The target is ribosome-binding factor A from an Anaerolineales bacterium.

Target sequence: MSKIRQQRTADQIMRELSDLVRRNLSDPRLQGITITEVTIDRELEHADIYVHALGDDSRQKEVLRALNHAMGFLRRELAGRIRIKTIPQLHFHWDPTLARAEQVNAILDSLDIPPASDEEE

Starting minibinder: QEKEKDEDKQFAIIKKLYKRFKKREKKLRKYLKENPGDEEIKEIFEILEKAFKRVKKTYYIYKFLLKNQ

Predicted complex (target, then binder):
């Protein structure tokens, strides 16, 4: 599988899983959970699914447990949404990138760089 | 047609994070152009840039999902 095609497939998986987690799982442990990245291997045998509770790093253990509990449902739903011969095994990870960025945001606030905090929306 | 389209709560959080990281990334990029020898801020910028890229991708995916159901 070409690198471009591999990336497109990962993006498709990311979109479909985002929709499934958002709309099709009733588990309260998964409310507000966001998929932040998906990578797949060349053979489409394994997919690494990164998730986070955006701004709430305390929910890692419960969220990963709930996602693994829903594994069969998620794979079955993916099979109906994506036209690929074999749905990869899903490996769920808590995204460390956002937690790291929140840490450095705190450092920046203490350094007064940038000092202005006027935001609009 | 369209006042019923209250912003999704999850998407509002994603959008707020995206705008915040975008603003901070822009300011740090300007700071580093004026202070190219500041290695500590350069390392911080790289961490924020990675987070910004992930939040940006998430933002556009969720924006697409909300519009194309």
């Amino acid at each position: 599988m070409s690198k471009i095609r591999q990336q497109r497939t990962a993006d498709q998986i990311m979109r479909e899983l985002s929709d499934l987690v958002r709309r099709n799982l009733s588990d309260p442990r998964l409310q507000g959970i966001t998929i932040t990245e998906v990578t797949i291997d060349r053979e489409l045998e394994h997919a690494d699914i990164y998730v986070h509770a955006l701004g709430d790093d305390s929910r890692q253990k419960e969220v990963l447990r709930a996602l693994n509990h829903a594994m069969g449902f998620l794979r079955r739903e993916l099979a109906g949404r994506i036209r690929i011969k074999t749905i990869p095994q899903l490996h769920f990870h808590w995204d460390p990138t956002l937690a790291r960025a929140e840490q450095v945001n705190a450092i920046l606030d203490s350094l007064d760089i940038p000092p202005a905090s006027d935001e609009e929306e | 047609q369209e006042k019923e389209k209250d912003e999704d709560k999850q998407f509002a959080i994603i959008k707020k994070l995206y705008k915040r990281f975008k603003k901070r990334e822009k300011k740090l990029r300007k700071y580093l152009k004026e202070n190219p020898g500041d290695e500590e801020i350069k390392e911080i910028f790289e961490i924020l840039e990675k987070a910004f890229k992930r939040v940006k991708k998430t933002y556009y995916i969720y924006k697409f999902l909300l519009k194309n159901q």

All structures and effects on binding described here are computational predictions, not measurements.

The first mutant combines K19->N, L48->W and K50->D, and is predicted to impair binding. In the binder's second helix, L48 lies against target A101 and V104. The bulkier tryptophan hydrogen-bonds to target N105 but gives up A101, while aspartate at 50 hardly reaches target T97, where the lysine rested. Binder position 19 makes no lasting contact either way. The starting sequence remains the working design.

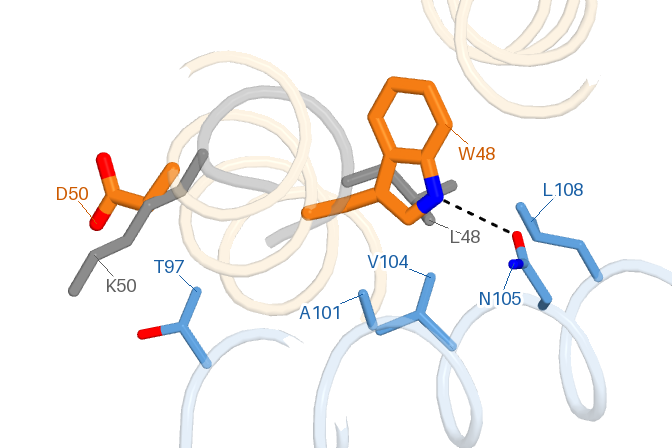
L48->W and K50->D near target T97, A101, V104 and N105, with old side chains gray, new ones orange and target residues blue. In every panel, a dashed line is a polar contact in that particular model; only those that persist from model to model count as bonds in the text.

With K50->G, L65->K and L66->E, predicted binding deteriorates sharply. The mutant cannot be placed on the target with confidence, so only the old contacts offer clues. Binder L65 covers target S18 and D19, and binder L66 leans on target R22. Charged replacements may suit this packing poorly, and glycine both removes the side chain facing target T97 and tends to destabilize a helix.

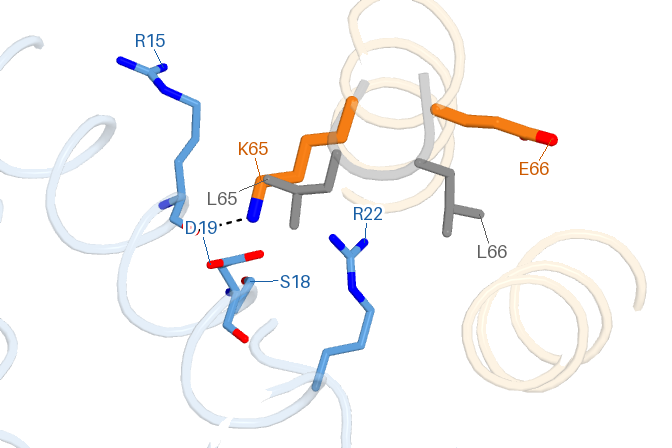
L65->K and L66->E beside target S18, D19 and R22.

Making A51->L, R54->Y, F64->R and L66->E in the binder is predicted to weaken binding greatly, again with no reliable placement. Binder R54, in the second helix, forms a salt bridge with target D95 and a hydrogen bond with T97, and tyrosine cannot supply its charge. Arginine at 64 would also face the like-charged target R15. Either could contribute.

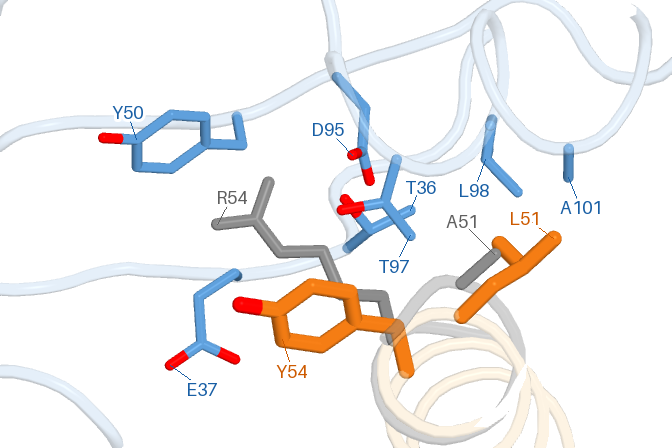
R54->Y and A51->L near target E37, D95, T97 and L98.

After Q10->R, I41->L and L65->M, the binder is expected to bind far more loosely. Q10, in the binder's first helix, hydrogen-bonds to target T34 and the backbone of I33. Arginine keeps only the backbone bond. Binder L41 and M65 add packing against target I113 and R22 respectively, but binder R20 loses its salt bridge to target E102. The added packing may not make up for the missing polar contacts.

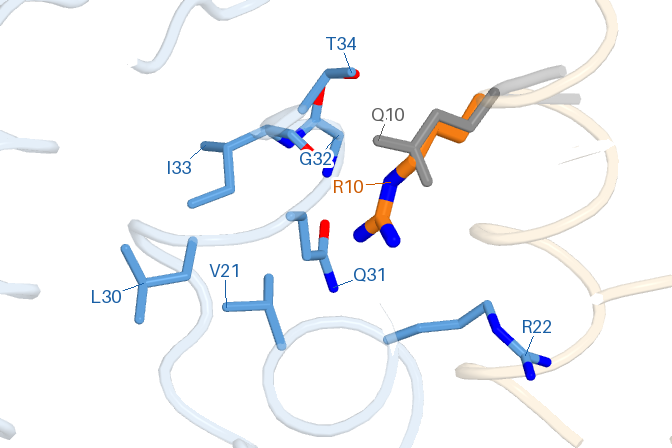
Q10->R beside target G32, I33 and T34.

Under Q10->Y, K19->Y, I44->V and R54->M, modelled binding is much worse, and no dependable complex emerges. The mutant replaces the binder's hydrogen-bonding glutamine, removes the charge facing target D95, and shortens the side chain lying on target V104 and L108. These effects cannot be separated.

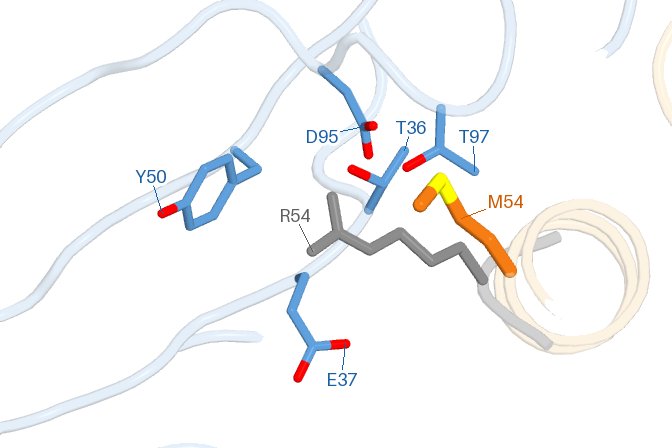
R54->M near target E37, D95 and T97.

When Q10->V, R20->H, R24->Q and L48->H are introduced, the predicted complex is far weaker. Valine has no side-chain hydrogen-bonding groups and only grazes target G32 to T34. Binder R20 and R24 give up their salt bridges to target E102 and D109, and histidine at 48 leaves the nonpolar patch at target A101 and V104. All the new side chains sit at the fringe of contact.

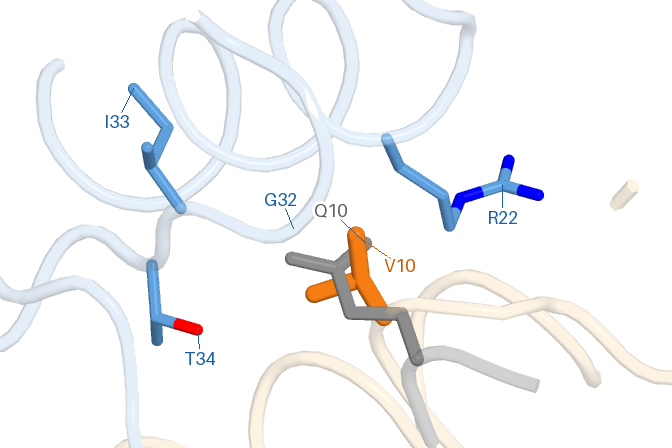
Q10->V beside target G32, I33 and T34.

The combination R24->Q, L48->F and R54->L is predicted to impair binding severely. Binder Q24 trades the salt bridge with target D109 for a hydrogen bond to N105, and binder F48 holds target V104 but not A101. Leucine at 54 still touches target T97, but cannot hydrogen-bond to it or pair with D95. The unchanged binder Q10 also loses its hydrogen bonds, suggesting that the disturbance spreads across the interface.

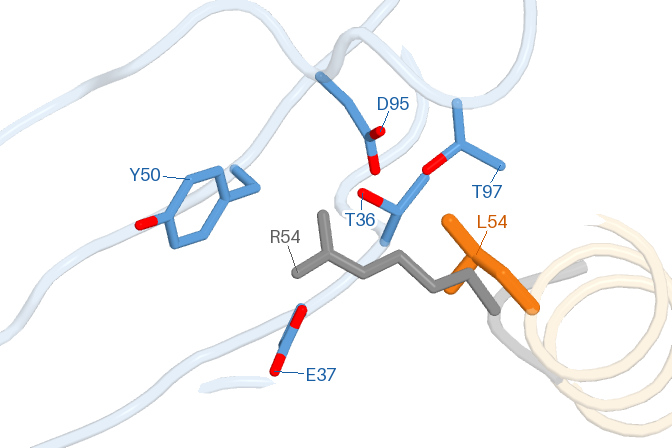
R54->L near target E37, D95 and T97.

Following I13->Y, F21->I, K50->F and L65->F, computed binding deteriorates. Tyrosine at 13, in the binder's first helix, keeps the contact with target L54 and adds hydrogen bonds to E102 and the G55 backbone. However, binder I21 scarcely reaches target A101, binder F65 moves from target S18 and D19 to R15, and binder Q10 again loses its hydrogen bonds. New bonds at one position do not guarantee a better interface.

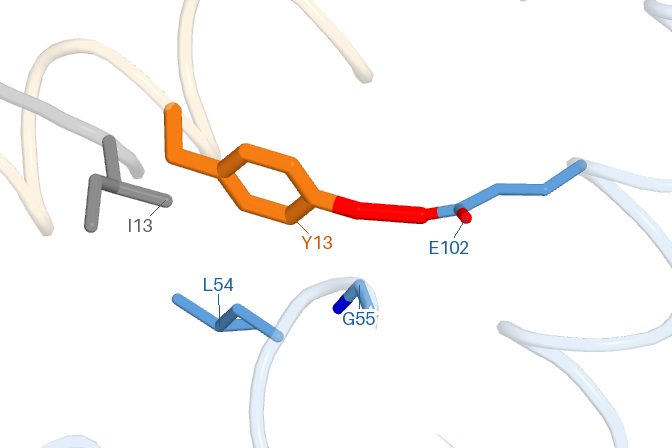
I13->Y beside target L54, G55 and E102.

Placing I47->V, R54->N and K57->W in the binder is expected to weaken binding greatly, and leaves its position on the target uncertain. Binder R54 and K57 normally pair with an acidic patch made of target D11, E37 and D95. Neutralizing both is a plausible cause, although valine also offers less surface to target R100, A101 and V104.

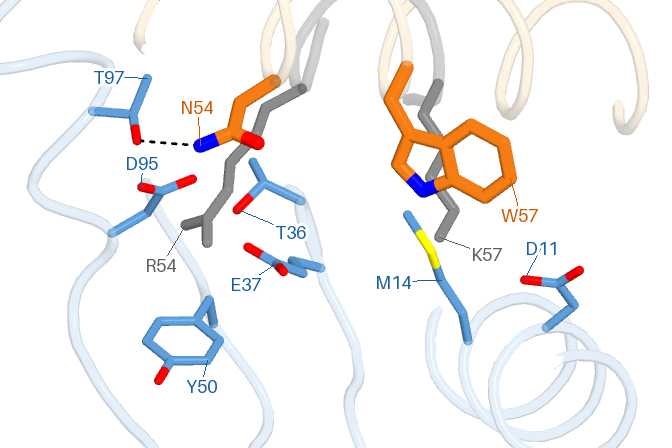
R54->N and K57->W near target D11, M14, E37 and D95.

After D8->S, L28->M and E40->K, the binder is predicted to bind about as before. Serine drops the salt bridge from binder D8 to target R22, methionine keeps target L108 and also reaches P114, and binder position 40 has no persistent contact. That salt bridge may be dispensable, or its loss may be offset. These changes are not carried forward.

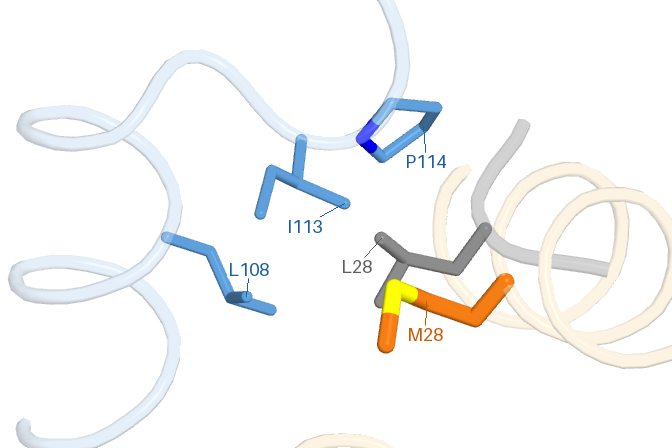
L28->M beside target L108, I113 and P114.

Under Q10->F, L48->S and Y62->N, predicted binding is much worse, with no trustworthy arrangement of the chains. Phenylalanine cannot reproduce the glutamine's hydrogen bonds, and serine offers little to the nonpolar target A101 and V104. Asparagine is probably too short to replace binder Y62, which spans target S18, R22 and T34 and hydrogen-bonds to the I35 backbone.

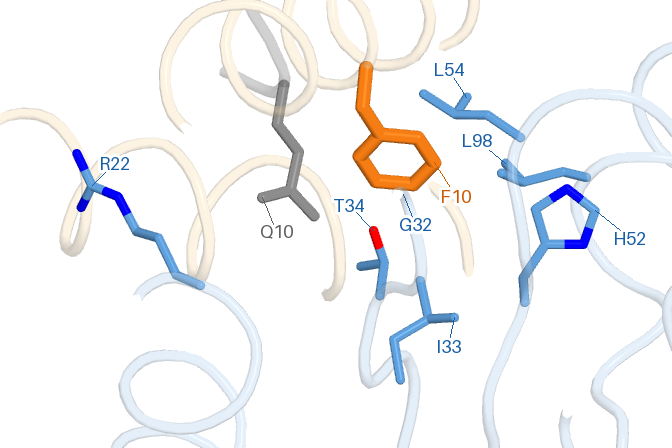
Q10->F near target G32, I33, T34 and L54.

When D8->E, Q10->Y and I44->N are introduced, the modelled complex is far weaker. Binder E8 does not keep the salt bridge to target R22 despite its charge, and the polar binder N44 retains target V104 but loses L108. Tyrosine at 10 rests on target G32 without the glutamine's hydrogen bonds, and binder Y62 lets go of target T34 and I35. The hold on this target strand appears to suffer.

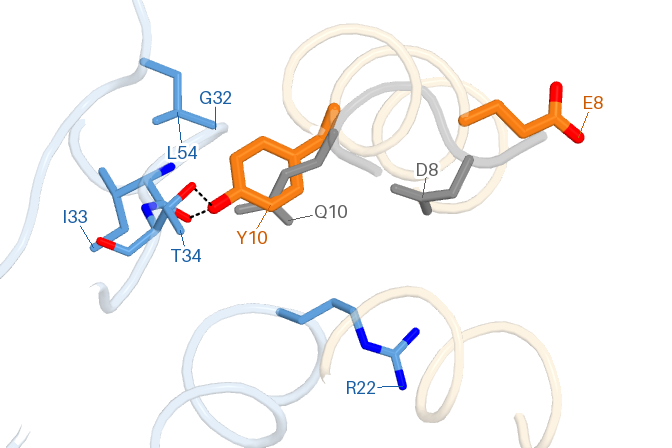
Q10->Y and D8->E near target R22, G32, I33 and T34.

The set E7->F, T58->I and F64->D is predicted to improve binding. Binder E7 had no stable partner, whereas phenylalanine lies against target R22, a favorable setting for an aromatic ring. Isoleucine at 58 extends the threonine's contact from target T34 to T36, plausibly by offering the strand more nonpolar surface. Aspartate at 64 turns simple packing on target R15 into a salt bridge. No change can be credited alone, and all three enter the working design.

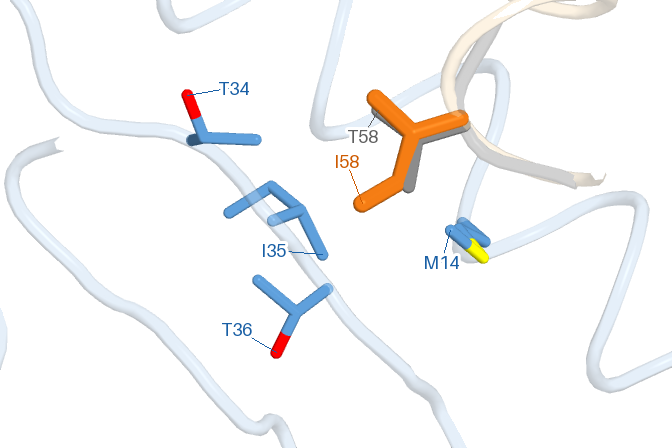
T58->I beside target T34, I35 and T36.

With F7->L, I13->T, K57->P and L66->N added to this new working design, predicted binding deteriorates steeply. Binder L7 and T13 still touch target R22 and L54 respectively, and binder position 66 makes little contact before or after. Proline at 57 loses the lysine's salt bridges to target D11 and E37 and its packing on M14. It may also distort the binder's second helix, making it the leading suspect.

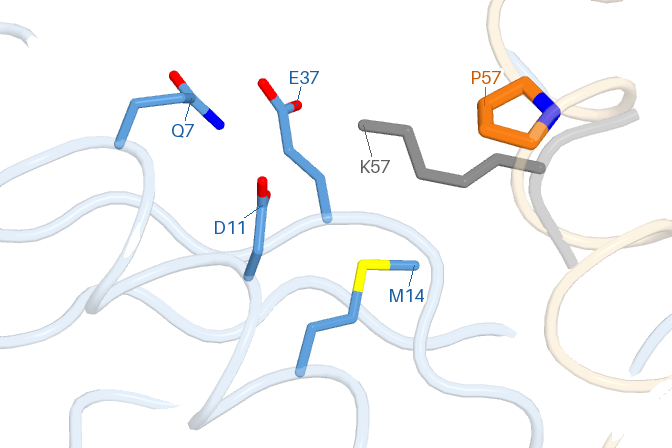
K57->P near target D11, M14 and E37.

Making L17->M, R24->S, R54->K and Q69->D in the binder is predicted to strengthen binding. Lysine at 54 preserves the bonds to target D95 and T97 and takes over the salt bridge to E37 from binder K57. At the binder's C-terminus, aspartate pairs with target R22 and R23, which glutamine only brushed. Binder M17 rests on the nonpolar target L98, where leucine had lain against the charged E102. Binder S24 keeps a hydrogen bond to target N105 but loses the arginine's other contacts, including the D109 salt bridge. Better charge matching may explain the gain, and all four changes join the working design.

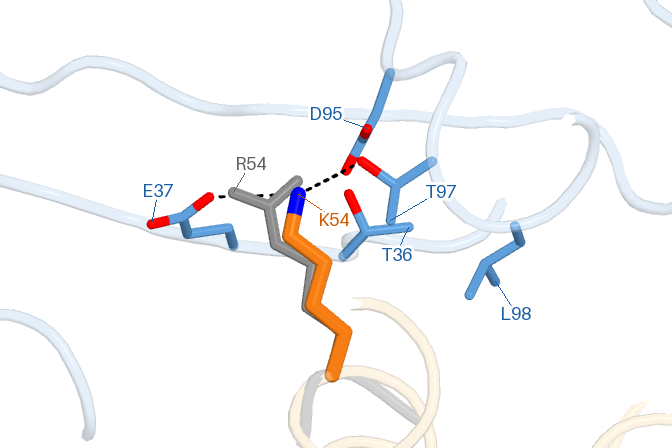
R54->K near target E37, D95 and T97.

After Q10->F, K27->I and I61->V, the binder is expected to bind far more loosely. It shifts on the target, and phenylalanine settles against target T34, L54 and L98 without the glutamine's hydrogen bonds. Binder I13 and I14 lose target L54, perhaps displaced by the ring. Binder I27 lacks the lysine's hydrogen bond to the target I113 backbone, and binder V61 keeps target M14 but loses R15. The working design stands.

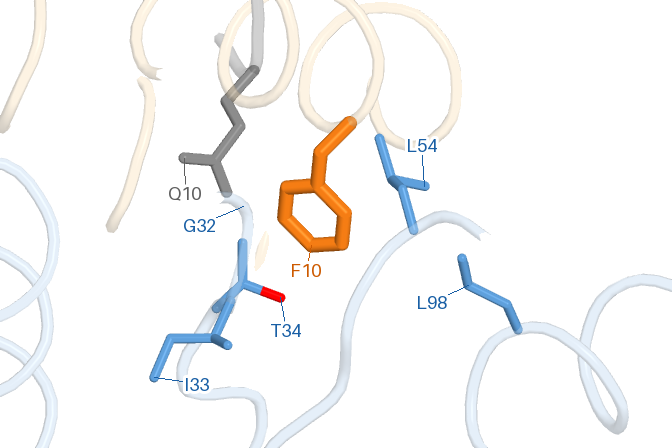
Q10->F near target G32, T34, L54 and L98.

The best design carries E7->F, L17->M, R24->S, R54->K, T58->I, F64->D and Q69->D. It has a confidently modelled interface and is predicted to bind far better than the start.

Final sequence: QEKEKDFDKQFAIIKKMYKRFKKSEKKLRKYLKENPGDEEIKEIFEILEKAFKKVKKIYYIYKDLLKND

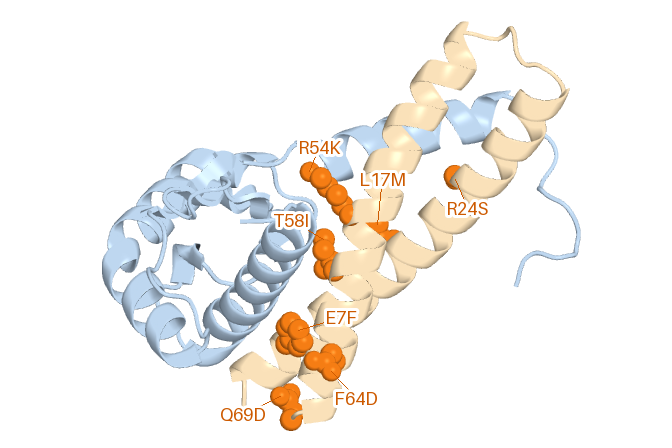
The whole final complex, with the target pale blue, the binder pale orange and side chains that differ from the start as orange spheres.

The predictions favor a binder that matches the target's charged patches, although every lesson here comes from changes made in groups. Binder positions 54 and 57 suit positive side chains facing target D11, E37 and D95, and R20 pairs with target E102. Aspartates at binder 64 and 69 complement target R15, R22 and R23. Glutamine is favored at binder 10, where it hydrogen-bonds to target G32, I33 and T34. Every mutant replacing it is predicted to bind much worse.

Nonpolar packing supplies much of the rest. Binder I13 and I14 meet target L54, while M17, F21, L28, I44, I47 and L48 cover the target helix from L98 to L108. Binder I58, I61 and L65 lie over the target's T34 to T36 strand and the helix from M14 to R22, with binder F7 also on R22. The predictions argue against neutral residues at binder 54 or 57, polar residues at 44, aromatic or polar replacements for L48, and proline or glycine within the second helix.